Mutating an antibody against a helix-turn-helix protein

The target was a DNA-binding helix-turn-helix protein from Enterobacterales, possibly a single domain of it. Its site was a mostly helical surface, where a stretch of basic and hydrophobic residues lay beside an acidic one.

Target sequence: MLFRKSKHLICKVMLNMLSIFFIDGATMLPVRLKIARLRANLTQEKLGVLAGIEEATARSRISQYESGIHRPTFEMMCAFARVLNVPECYFYTVDDDFAEAVLDLYSRWESKS

The binder was an antibody Fv with this starting sequence: VH: QVQLQESGPGLVKPSETLSLTCTVSGFSISRRSLHWVRQAPGKGLEWLGVIYNDGTAEYNTPFTSRLTISVDTSKNQFSLKLSSVTAADTAVYYCAREAEMGLRHWGQGTLVTVSS VL: EIVLTQSPDFQSVTPKEKVTITCRASQSVDGNLHWYQQKPDQSPKLLIKHANYSASGIPSRFSGSGSGTDFTLTINSLEAEDAATYYCQQTNSGPETFGQGTKLEIK

In silico complex, binder last:
């Protein structure tokens, strides 16, 4: 997995724009984490361990994030993004169609470098 | 916006081949699997099959000998051919596309009547 | 083939009531079950994906639950516009299948 500084900056700008426009209850969407994990063919435990969570708590921590019980920090979401090879902003995209468009753009951007 | 539209003849004679096209238009950066689903008048939804981005297809068991799903990438068109039709194949035919799990986009449907 | 059996087939309901529709799979589909709403003369509309996640744009009164073989769609406070036929769909194993449908009507 390769993390690129320009892609990180673009996603930071998008997340700041969401904060500026005030989205009540806005946070990462648990469904985006679940979908990305399943597409990567990873268990909850494996995702957590690869993202730097202690093995003893990895499964339970990921389960709590996917159910919405706990909100991961932005830094934790960046770790998930690197493991799952998705841009960070994907996890915060409310519209399903736009979330798919974000992934397609990210994939094409990576292939051009 | 992604849009799907079914097209084809509304009337097909028994024993002939039903042939439909689904045209995908609008803003779409990726091509996901495309499904065909039908609904006989007054009945429930029946899954017919799917074609994946790599061109492989999967068909519902009763249709494996009669059904072909294909794609023409140069035209952004997906095709359904159902051979040897009978009155039991009279239905509204839908194409549908997955987005972030589940069939997010559906065409408006086209009624195909099998009659002499 | 995985058979999905919905219950009830038909229900006449009063606005603002809580409505529960069930879907039972003949074998486990894990969480690979989705719910659709279809109004007369319209295409189906995705409501709930992967058992319990709402599709974008779906009112919060719709929720899903379950895993394995037993799944539930709940409408917490029914509105008149919710009169429709509801279908579950499994995508765990090919061939994919739909339930037979549950028709909700307003009393």
């Amino acid at each position: 997995m390769l993390f690129r500084k320009s892609k990180h900056l673009i996603c930071k700008v998008m997340l700041n724009m969401l904060s500026i426009f005030f989205i009540d209850g806005a946070t990462m969407l648990p469904v985006r984490l679940k979908i990305a994990r399943l597409r990567a063919n990873l268990t909850q435990e494996k995702l957590g361990v690869l993202a730097g969570i202690e093995e003893a708590t990895a499964r339970s921590r990921i389960s709590q994030y996917e159910s919405g019980i706990h909100r991961p920090t932005f830094e934790m979401m960046c770790a998930f993004a690197r493991v799952l090879n998705v841009p960070e902003c994907y996890f915060y995209t409310v519209d399903d169609d736009f979330a798919e468009a974000v992934l397609d753009l990210y994939s094409r951007w990576e292939s051009k470098s | 916006q992604v849009q799907l539209q079914e097209s084809g003849p509304g009337l097909v004679k028994p024993s002939e081949t039903l042939s439909l096209t689904c045209t995908v238009s609008g803003f779409s950066i990726s091509r996901r699997s495309l499904h065909w689903v039908r609904q006989a008048p007054g009945k429930g939804l029946e899954w017919l099959g799917v074609i994946y981005n790599d061109g492989t297809a999967e068909y519902n068991t009763p249709f494996t000998s009669r059904l072909t799903i294909s794609v023409d990438t140069s035209k952004n068109q997906f095709s359904l051919k159902l051979s040897s039709v009978t009155a039991a194949d009279t239905a509204v035919y839908y194409c549908a596309r997955e987005a972030e799990m589940g069939l997010r986009h559906w065409g408006q449907g086209t009624l195909v009547t099998v009659s002499s | 083939e995985i058979v999905l059996t919905q219950s009830p087939d038909f229900q006449s309901v009063t606005p603002k009531e809580k409505v529960t529709i069930t879907c039972r799979a003949s074998q486990s589909v894990d969480g690979n079950l989705h719910w659709y709403q279809q109004k007369p003369d319209q295409s189906p509309k995705l409501l709930i994906k992967h058992a319990n996640y709402s599709a974008s744009g779906i009112p919060s009164r719709f929720s899903g639950s379950g895993s394995g073989t037993d799944f539930t769609l709940t409408i917490n406070s029914l509105e008149a516009e919710d009169a429709a036929t509801y279908y579950c769909q499994q995508t765990n194993s090919g061939p994919e299948t739909f339930g037979q449908g549950t028709k909700l009507e307003i009393k």

All structures and outcomes came from computation, and none was measured in an experiment. Residues are numbered sequentially along each chain, not by an antibody convention.

In the starting model, heavy-chain CDR-H3 lay against target I35 and the charged residues around it, while light-chain CDR-L2 reached from target P30 to target D96. Each step mutated the best design so far, called the reference, and was compared with it. Only a variant that improved on the reference was carried forward.

Step 1 combined heavy-chain A99->K and E100->F with light-chain Y53->R, and was predicted to be strongly unfavorable. Heavy-chain E100 had formed salt bridges with target R32 and R39 and a hydrogen bond to target Y90, which phenylalanine could not supply. Heavy-chain A99 had grazed target D97 and E100, and light-chain Y53 had rested on target P30, V31 and K34. The variant could not be placed reliably, and no single mutation could be blamed.

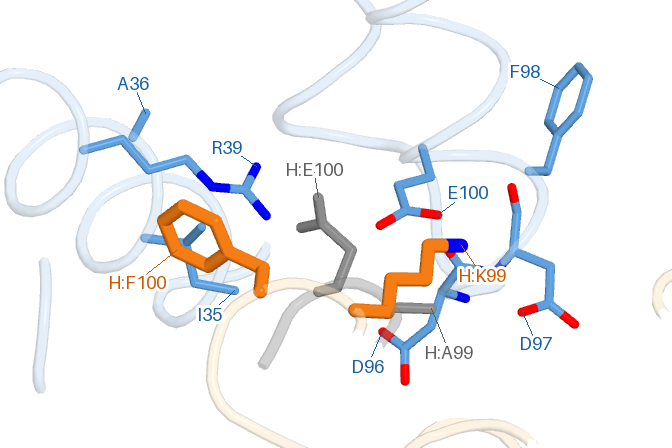
Heavy-chain E100->F and A99->K laid onto the reference pose near target I35, R39, D96 and E100, with old side chains gray, new ones orange and target residues blue. Dashes in these pictures mark polar contacts in a single prediction; the description keeps to bonds found in a majority of the models.

For step 2, light-chain K49->F and H50->L, binding was expected to be much weaker than the reference's. Light-chain K49, a framework residue, had paired with target D96 despite the nearby positive charge of target R32, and light-chain H50 had touched target L38. No dependable pose emerged, perhaps because the salt bridge was gone.

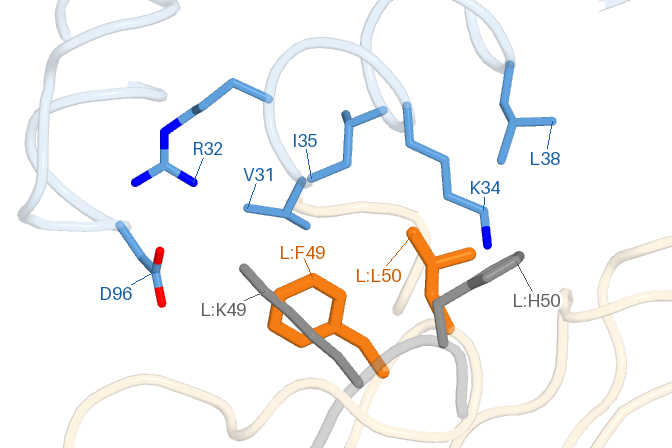
Light-chain K49->F and H50->L beside target R32, L38 and D96.

Step 3 introduced heavy-chain S30->R and A99->L with light-chain S56->Y, and the computed verdict was strongly destabilizing for binding. The two heavy-chain residues had only brushed the target, but light-chain S56 had nestled against target D95 and D96, hydrogen bonding to the latter. All three replacements were larger, so crowding may explain why the complex became uncertain.

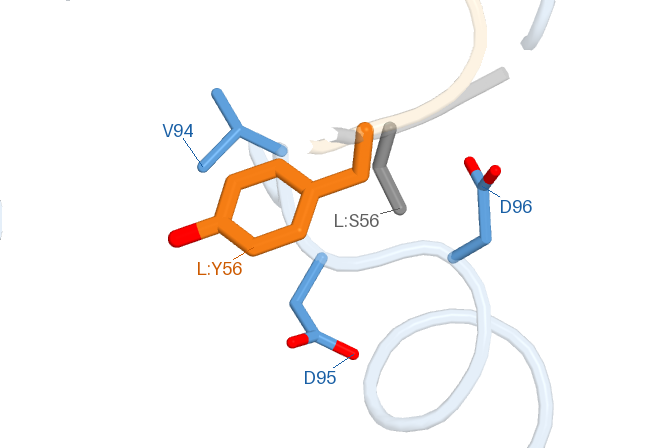
Light-chain S56->Y beside target V94, D95 and D96.

In step 4, heavy-chain R32->Y and M101->F loosened the predicted grip. Tyrosine removed a CDR-H1 positive charge from beside target R39 but made little contact itself. Phenylalanine reached target V31, I35 and L38, where methionine had touched only I35. Meanwhile, heavy-chain E100 lost its packing against target Y90, D96 and A99, suggesting that the new contacts came at a neighbor's expense.

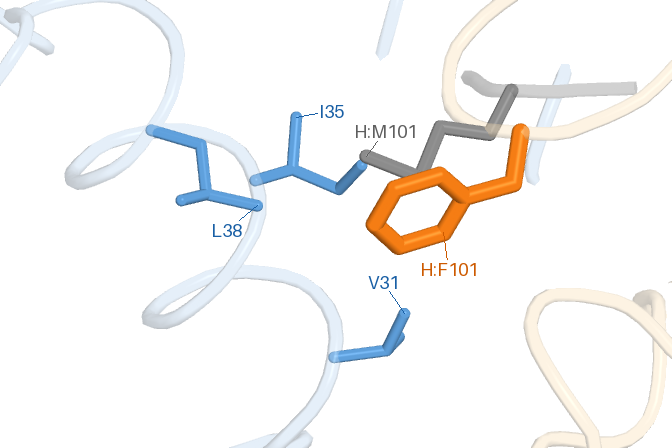
Heavy-chain M101->F beside target V31, I35 and L38.

Step 5, heavy-chain S30->H with light-chain Y53->V, was modelled as highly unfavorable. Heavy-chain S30 had scarcely met target E100, whereas light-chain Y53 had covered target P30, V31 and K34 and bonded to the backbone of target E66. Losing that ring was a plausible cause, though there was no reliable structure to confirm it.

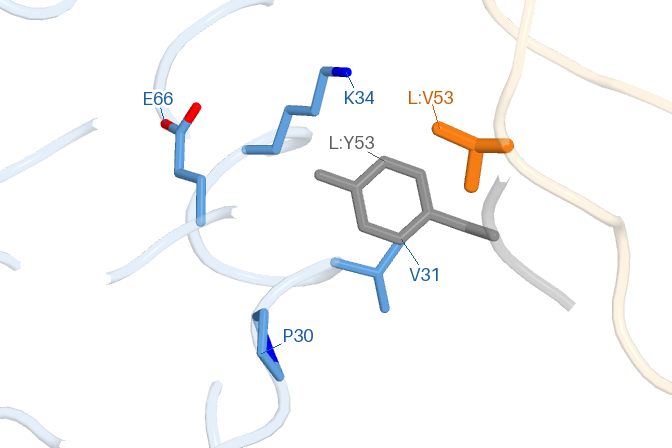
Light-chain Y53->V beside target P30, V31, K34 and E66.

With heavy-chain R32->F alone in step 6, expected binding was far weaker than the reference's. The arginine had sat near the like-charged target R39, so removing it might have seemed helpful. Yet the variant found no convincing pose, a result the contacts did not explain.

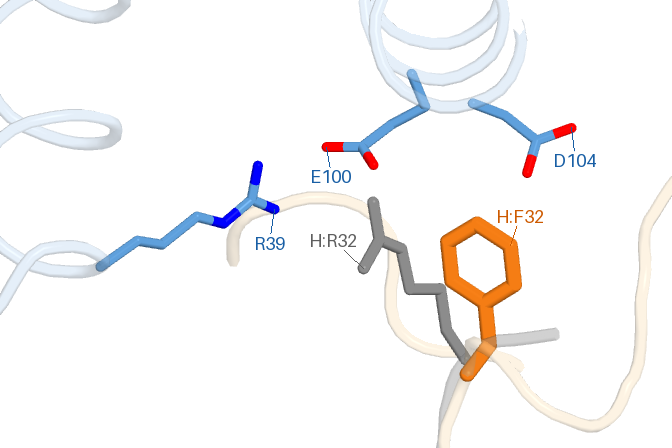
Heavy-chain R32->F beside target R39, E100 and D104.

Step 7 made heavy-chain A99->T, and the prediction was a large destabilization of binding. Alanine had lightly touched target D97 and E100. The branched threonine may have fitted poorly in this version of CDR-H3, but the model was too uncertain to show how.

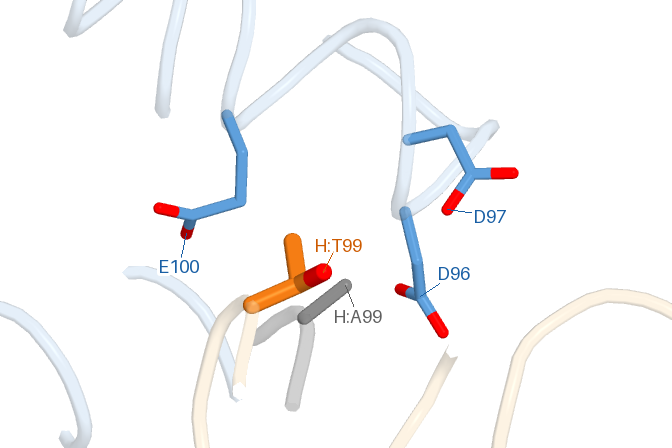
Heavy-chain A99->T beside target D96, D97 and E100.

In step 8, light-chain Y53->F left the predicted grip about the same. Phenylalanine kept the contacts with target P30, V31 and K34 but, lacking a hydroxyl, lost the hydrogen bond to the target E66 backbone. The ring seemed sufficient here, and the starting design remained the reference.

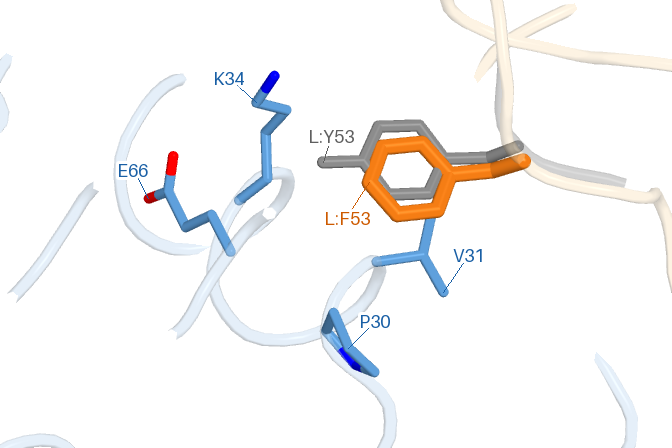
Light-chain Y53->F beside target P30, V31, K34 and E66.

Step 9, heavy-chain E100->Q, was computed to be favorable and gave a new reference. Glutamine gave up the salt bridges to target R32 and R39 but hydrogen bonded to target R32, Y90 and E100. It kept the packing against target I35, Y90, D96 and A99 and extended it to target R32 and E100. An amide both donates and accepts hydrogen bonds, which probably suited a pocket lined with both charges better than an acid did. The gain came even though heavy-chain R97 and R104 lost salt bridges to target E100 and D96, respectively.

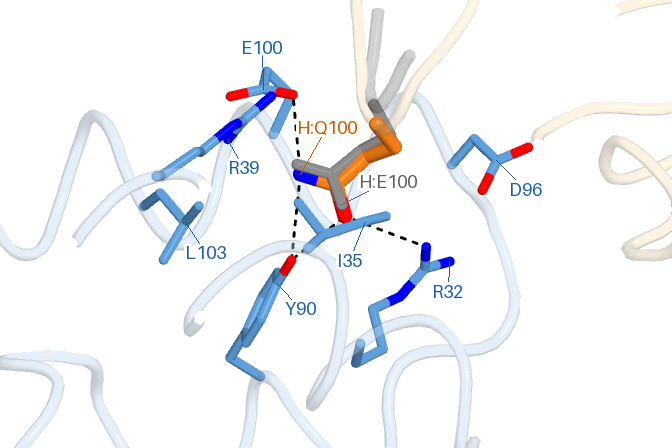
Heavy-chain E100->Q among target R32, I35, R39, Y90, D96 and E100.

For step 10, heavy-chain Q100->R, binding was expected to fall far below the reference's. Glutamine's bonds to target R32, Y90 and E100 gave way to an unresolved interface. Arginine was probably too long, and would have brought positive charge toward target R32 and R39.

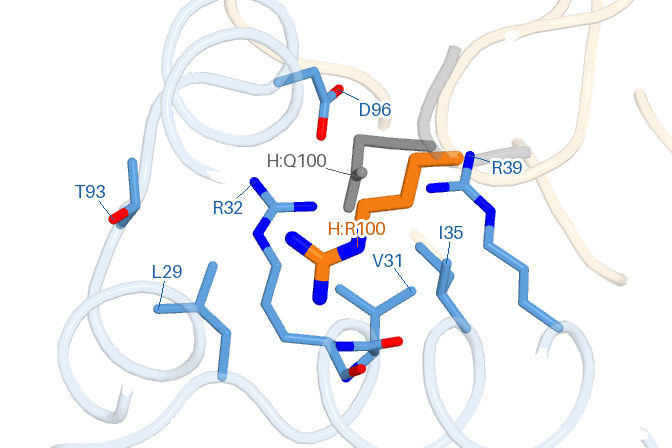
Heavy-chain Q100->R laid onto the reference pose near target R32, I35, R39 and D96.

Step 11 repeated light-chain Y53->F on the current reference, and the modelled verdict was destabilizing for binding. The ring still met target V31 and K34, but now lost target P30 as well as the bond to target E66. A new contact between heavy-chain M101 and target L38 did not compensate. The hydroxyl's value apparently depended on the rest of the interface.

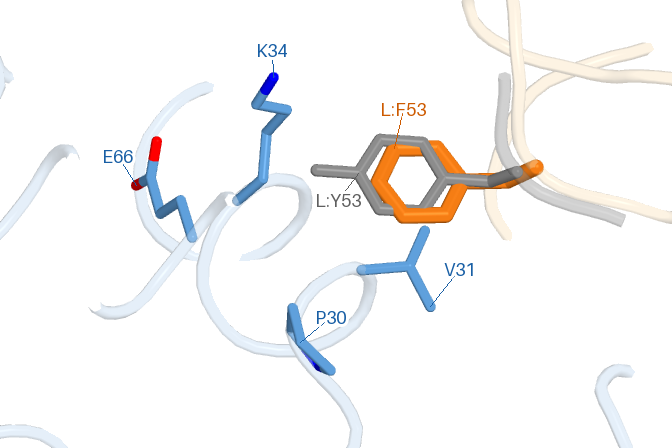
Light-chain Y53->F with target P30, V31, K34 and E66.

In step 12, heavy-chain E98->Y, Q100->M and M101->L greatly loosened the computed grip. In the reference, the glutamate had paired with target R39, the glutamine had supplied its hydrogen bonds, and the methionine had lain against target K34 and I35. The more hydrophobic loop had no trustworthy placement, possibly for want of those polar contacts.

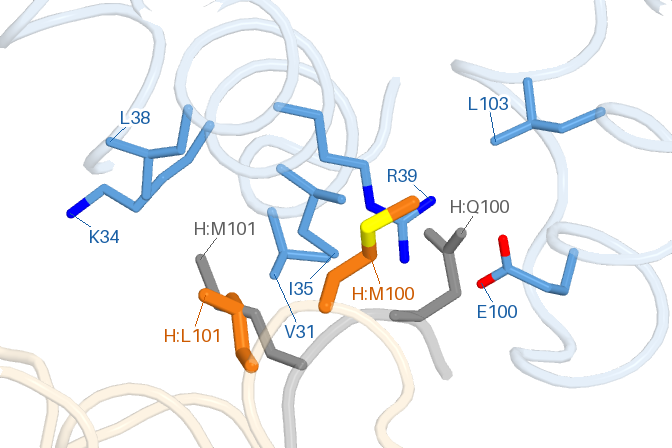
Heavy-chain Q100->M and M101->L laid onto the reference pose near target K34, I35, R39 and E100.

Step 13, light-chain G31->T, H50->F and P95->S, was predicted to be favorable, and all three mutations entered the reference. In CDR-L1, threonine hydrogen bonded to target K34, where glycine had made no lasting contact. Phenylalanine spread over target V31, K34, I35 and L38, a largely nonpolar surface suited to an aromatic ring, whereas histidine had met only K34. Light-chain position 95 had no steady contact before or after. Elsewhere, heavy-chain M101 gained target L38, and light-chain Y53 lost target K34 and E66. The first two mutations were the likelier contributors, but neither was tested alone.

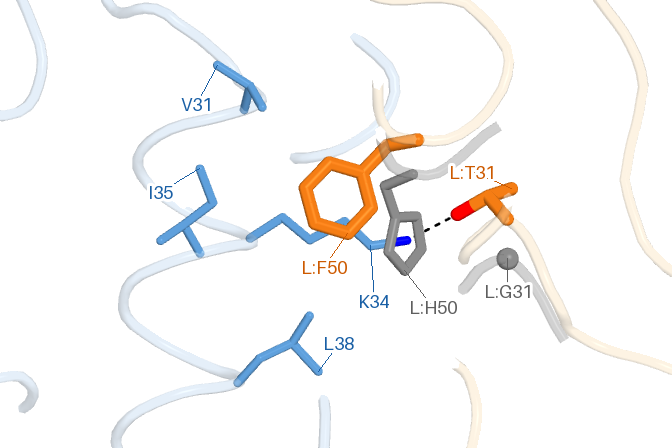
Light-chain H50->F and G31->T beside target V31, K34, I35 and L38.

For step 14, heavy-chain R104->Y with light-chain T31->I, expected binding was weaker than the reference's. Tyrosine leaned on target D96 in place of arginine's salt bridge to target D97, and isoleucine touched target K34 without threonine's hydrogen bond. Both traded a polar interaction for packing, apparently a poor exchange beside charged residues.

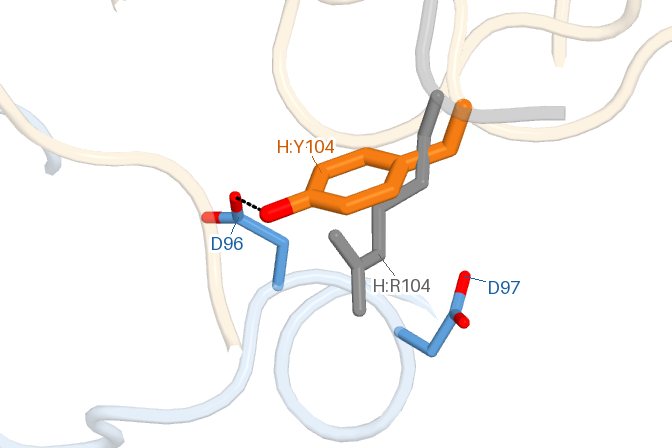
Heavy-chain R104->Y beside target D96 and D97.

Step 15 paired heavy-chain A99->T with light-chain N52->Q, and the computed verdict was stabilizing for binding, so both were kept. Threonine settled against target D96 and E100, which alanine had only skimmed. Glutamine just reached target E66 and S67, where asparagine had made no steady contact. Heavy-chain R32 and M101 gained packing against target R39, while light-chain F50 lost target V31 and I35. The same threonine had fared very badly in step 7, so the intervening mutations or its new partner presumably made the difference.

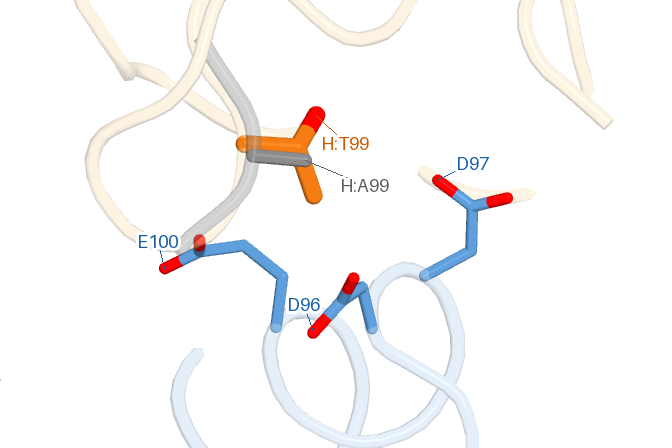
Heavy-chain A99->T with target D96, D97 and E100.

In step 16, heavy-chain R32->Y and N53->S with light-chain S95->P loosened the modelled grip. Of these positions, only the first steadily touched the target. Its arginine had by now formed a salt bridge with target E100, which tyrosine merely rested against. Heavy-chain E98 also lost its pairing with target R39. New salt bridges from heavy-chain R31 and R97 to target D104 and D97 evidently did not make up for the losses.

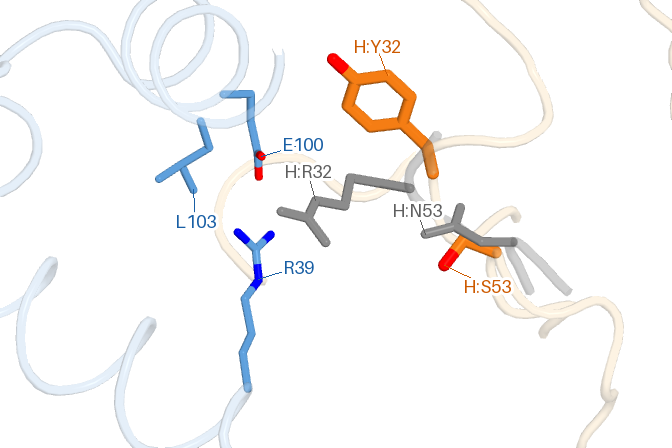
Heavy-chain R32->Y and N53->S with target R39, E100 and L103.

Step 17, heavy-chain Q100->Y, was predicted to be very unfavorable. Glutamine had fitted closely among target R32, I35, Y90 and E100, and the variant yielded no credible pose. The ring was probably too bulky and unable to reproduce the amide's hydrogen bonds.

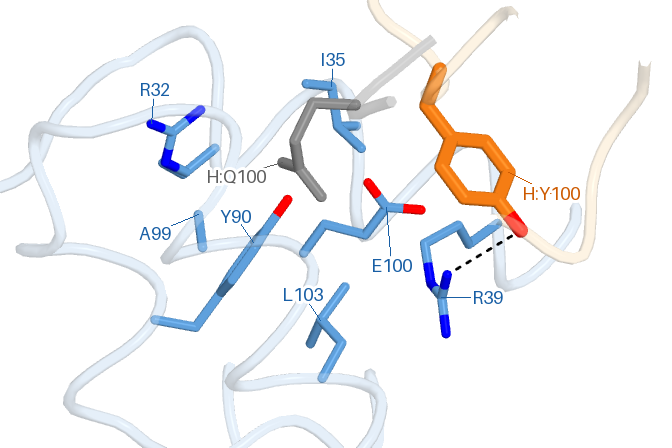
Heavy-chain Q100->Y among target R32, I35, R39, Y90 and E100.

For step 18, heavy-chain R32->Y and Q100->E, binding was expected to be weaker than the reference's. Glutamate recovered its salt bridges to target R32 and R39 but put negative charge beside target E100, while tyrosine gave up arginine's pairing with that same residue. Heavy-chain E98 again lost target R39, and heavy-chain R31 and R97 gained the same bridges as in step 16. The result agreed with step 9, although the two mutations' effects could not be separated.

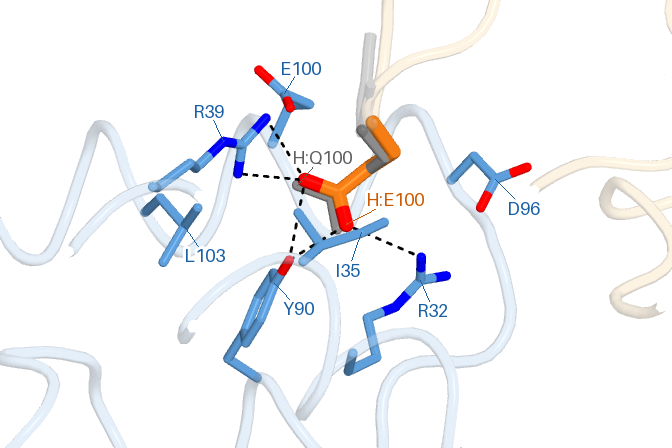
Heavy-chain Q100->E among target R32, I35, R39, Y90, D96 and E100.

The best design overall came from step 15 and was predicted to bind far better than the start. It carried heavy-chain A99->T and E100->Q with light-chain G31->T, H50->F, N52->Q and P95->S.

Final sequence: VH: QVQLQESGPGLVKPSETLSLTCTVSGFSISRRSLHWVRQAPGKGLEWLGVIYNDGTAEYNTPFTSRLTISVDTSKNQFSLKLSSVTAADTAVYYCARETQMGLRHWGQGTLVTVSS VL: EIVLTQSPDFQSVTPKEKVTITCRASQSVDTNLHWYQQKPDQSPKLLIKFAQYSASGIPSRFSGSGSGTDFTLTINSLEAEDAATYYCQQTNSGSETFGQGTKLEIK

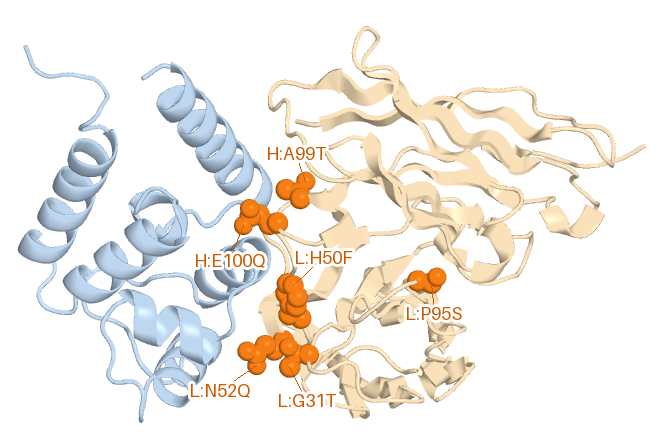
The whole final complex, with the target pale blue, the binder pale orange and side chains that differ from the start as orange spheres.

The predictions most clearly favored glutamine at heavy-chain position 100, a neutral amide linking target R32, Y90 and E100. Around it, they favored heavy-chain R32 facing target E100, heavy-chain E98 facing target R39, and heavy-chain R104 and light-chain K49 facing the acidic patch at target D96 and D97. The small, polar light-chain S56 and the unvaried heavy-chain H105 hydrogen bonded to that patch. Along the target helix from P30 to L38, the preferred design placed nonpolar heavy-chain M101, aromatic light-chain F50 and Y53, and a hydroxyl at light-chain position 31 for target K34. Many of these preferences rested on mutations made in groups.

The predictions disfavored charged or aromatic residues at heavy-chain position 100, aromatics at heavy-chain position 32, and trading salt bridges or hydrogen bonds for hydrophobic bulk. Threonine at heavy-chain position 99 and phenylalanine at light-chain position 53 fared differently in different settings, so either would need reassessing whenever the surrounding interface changed.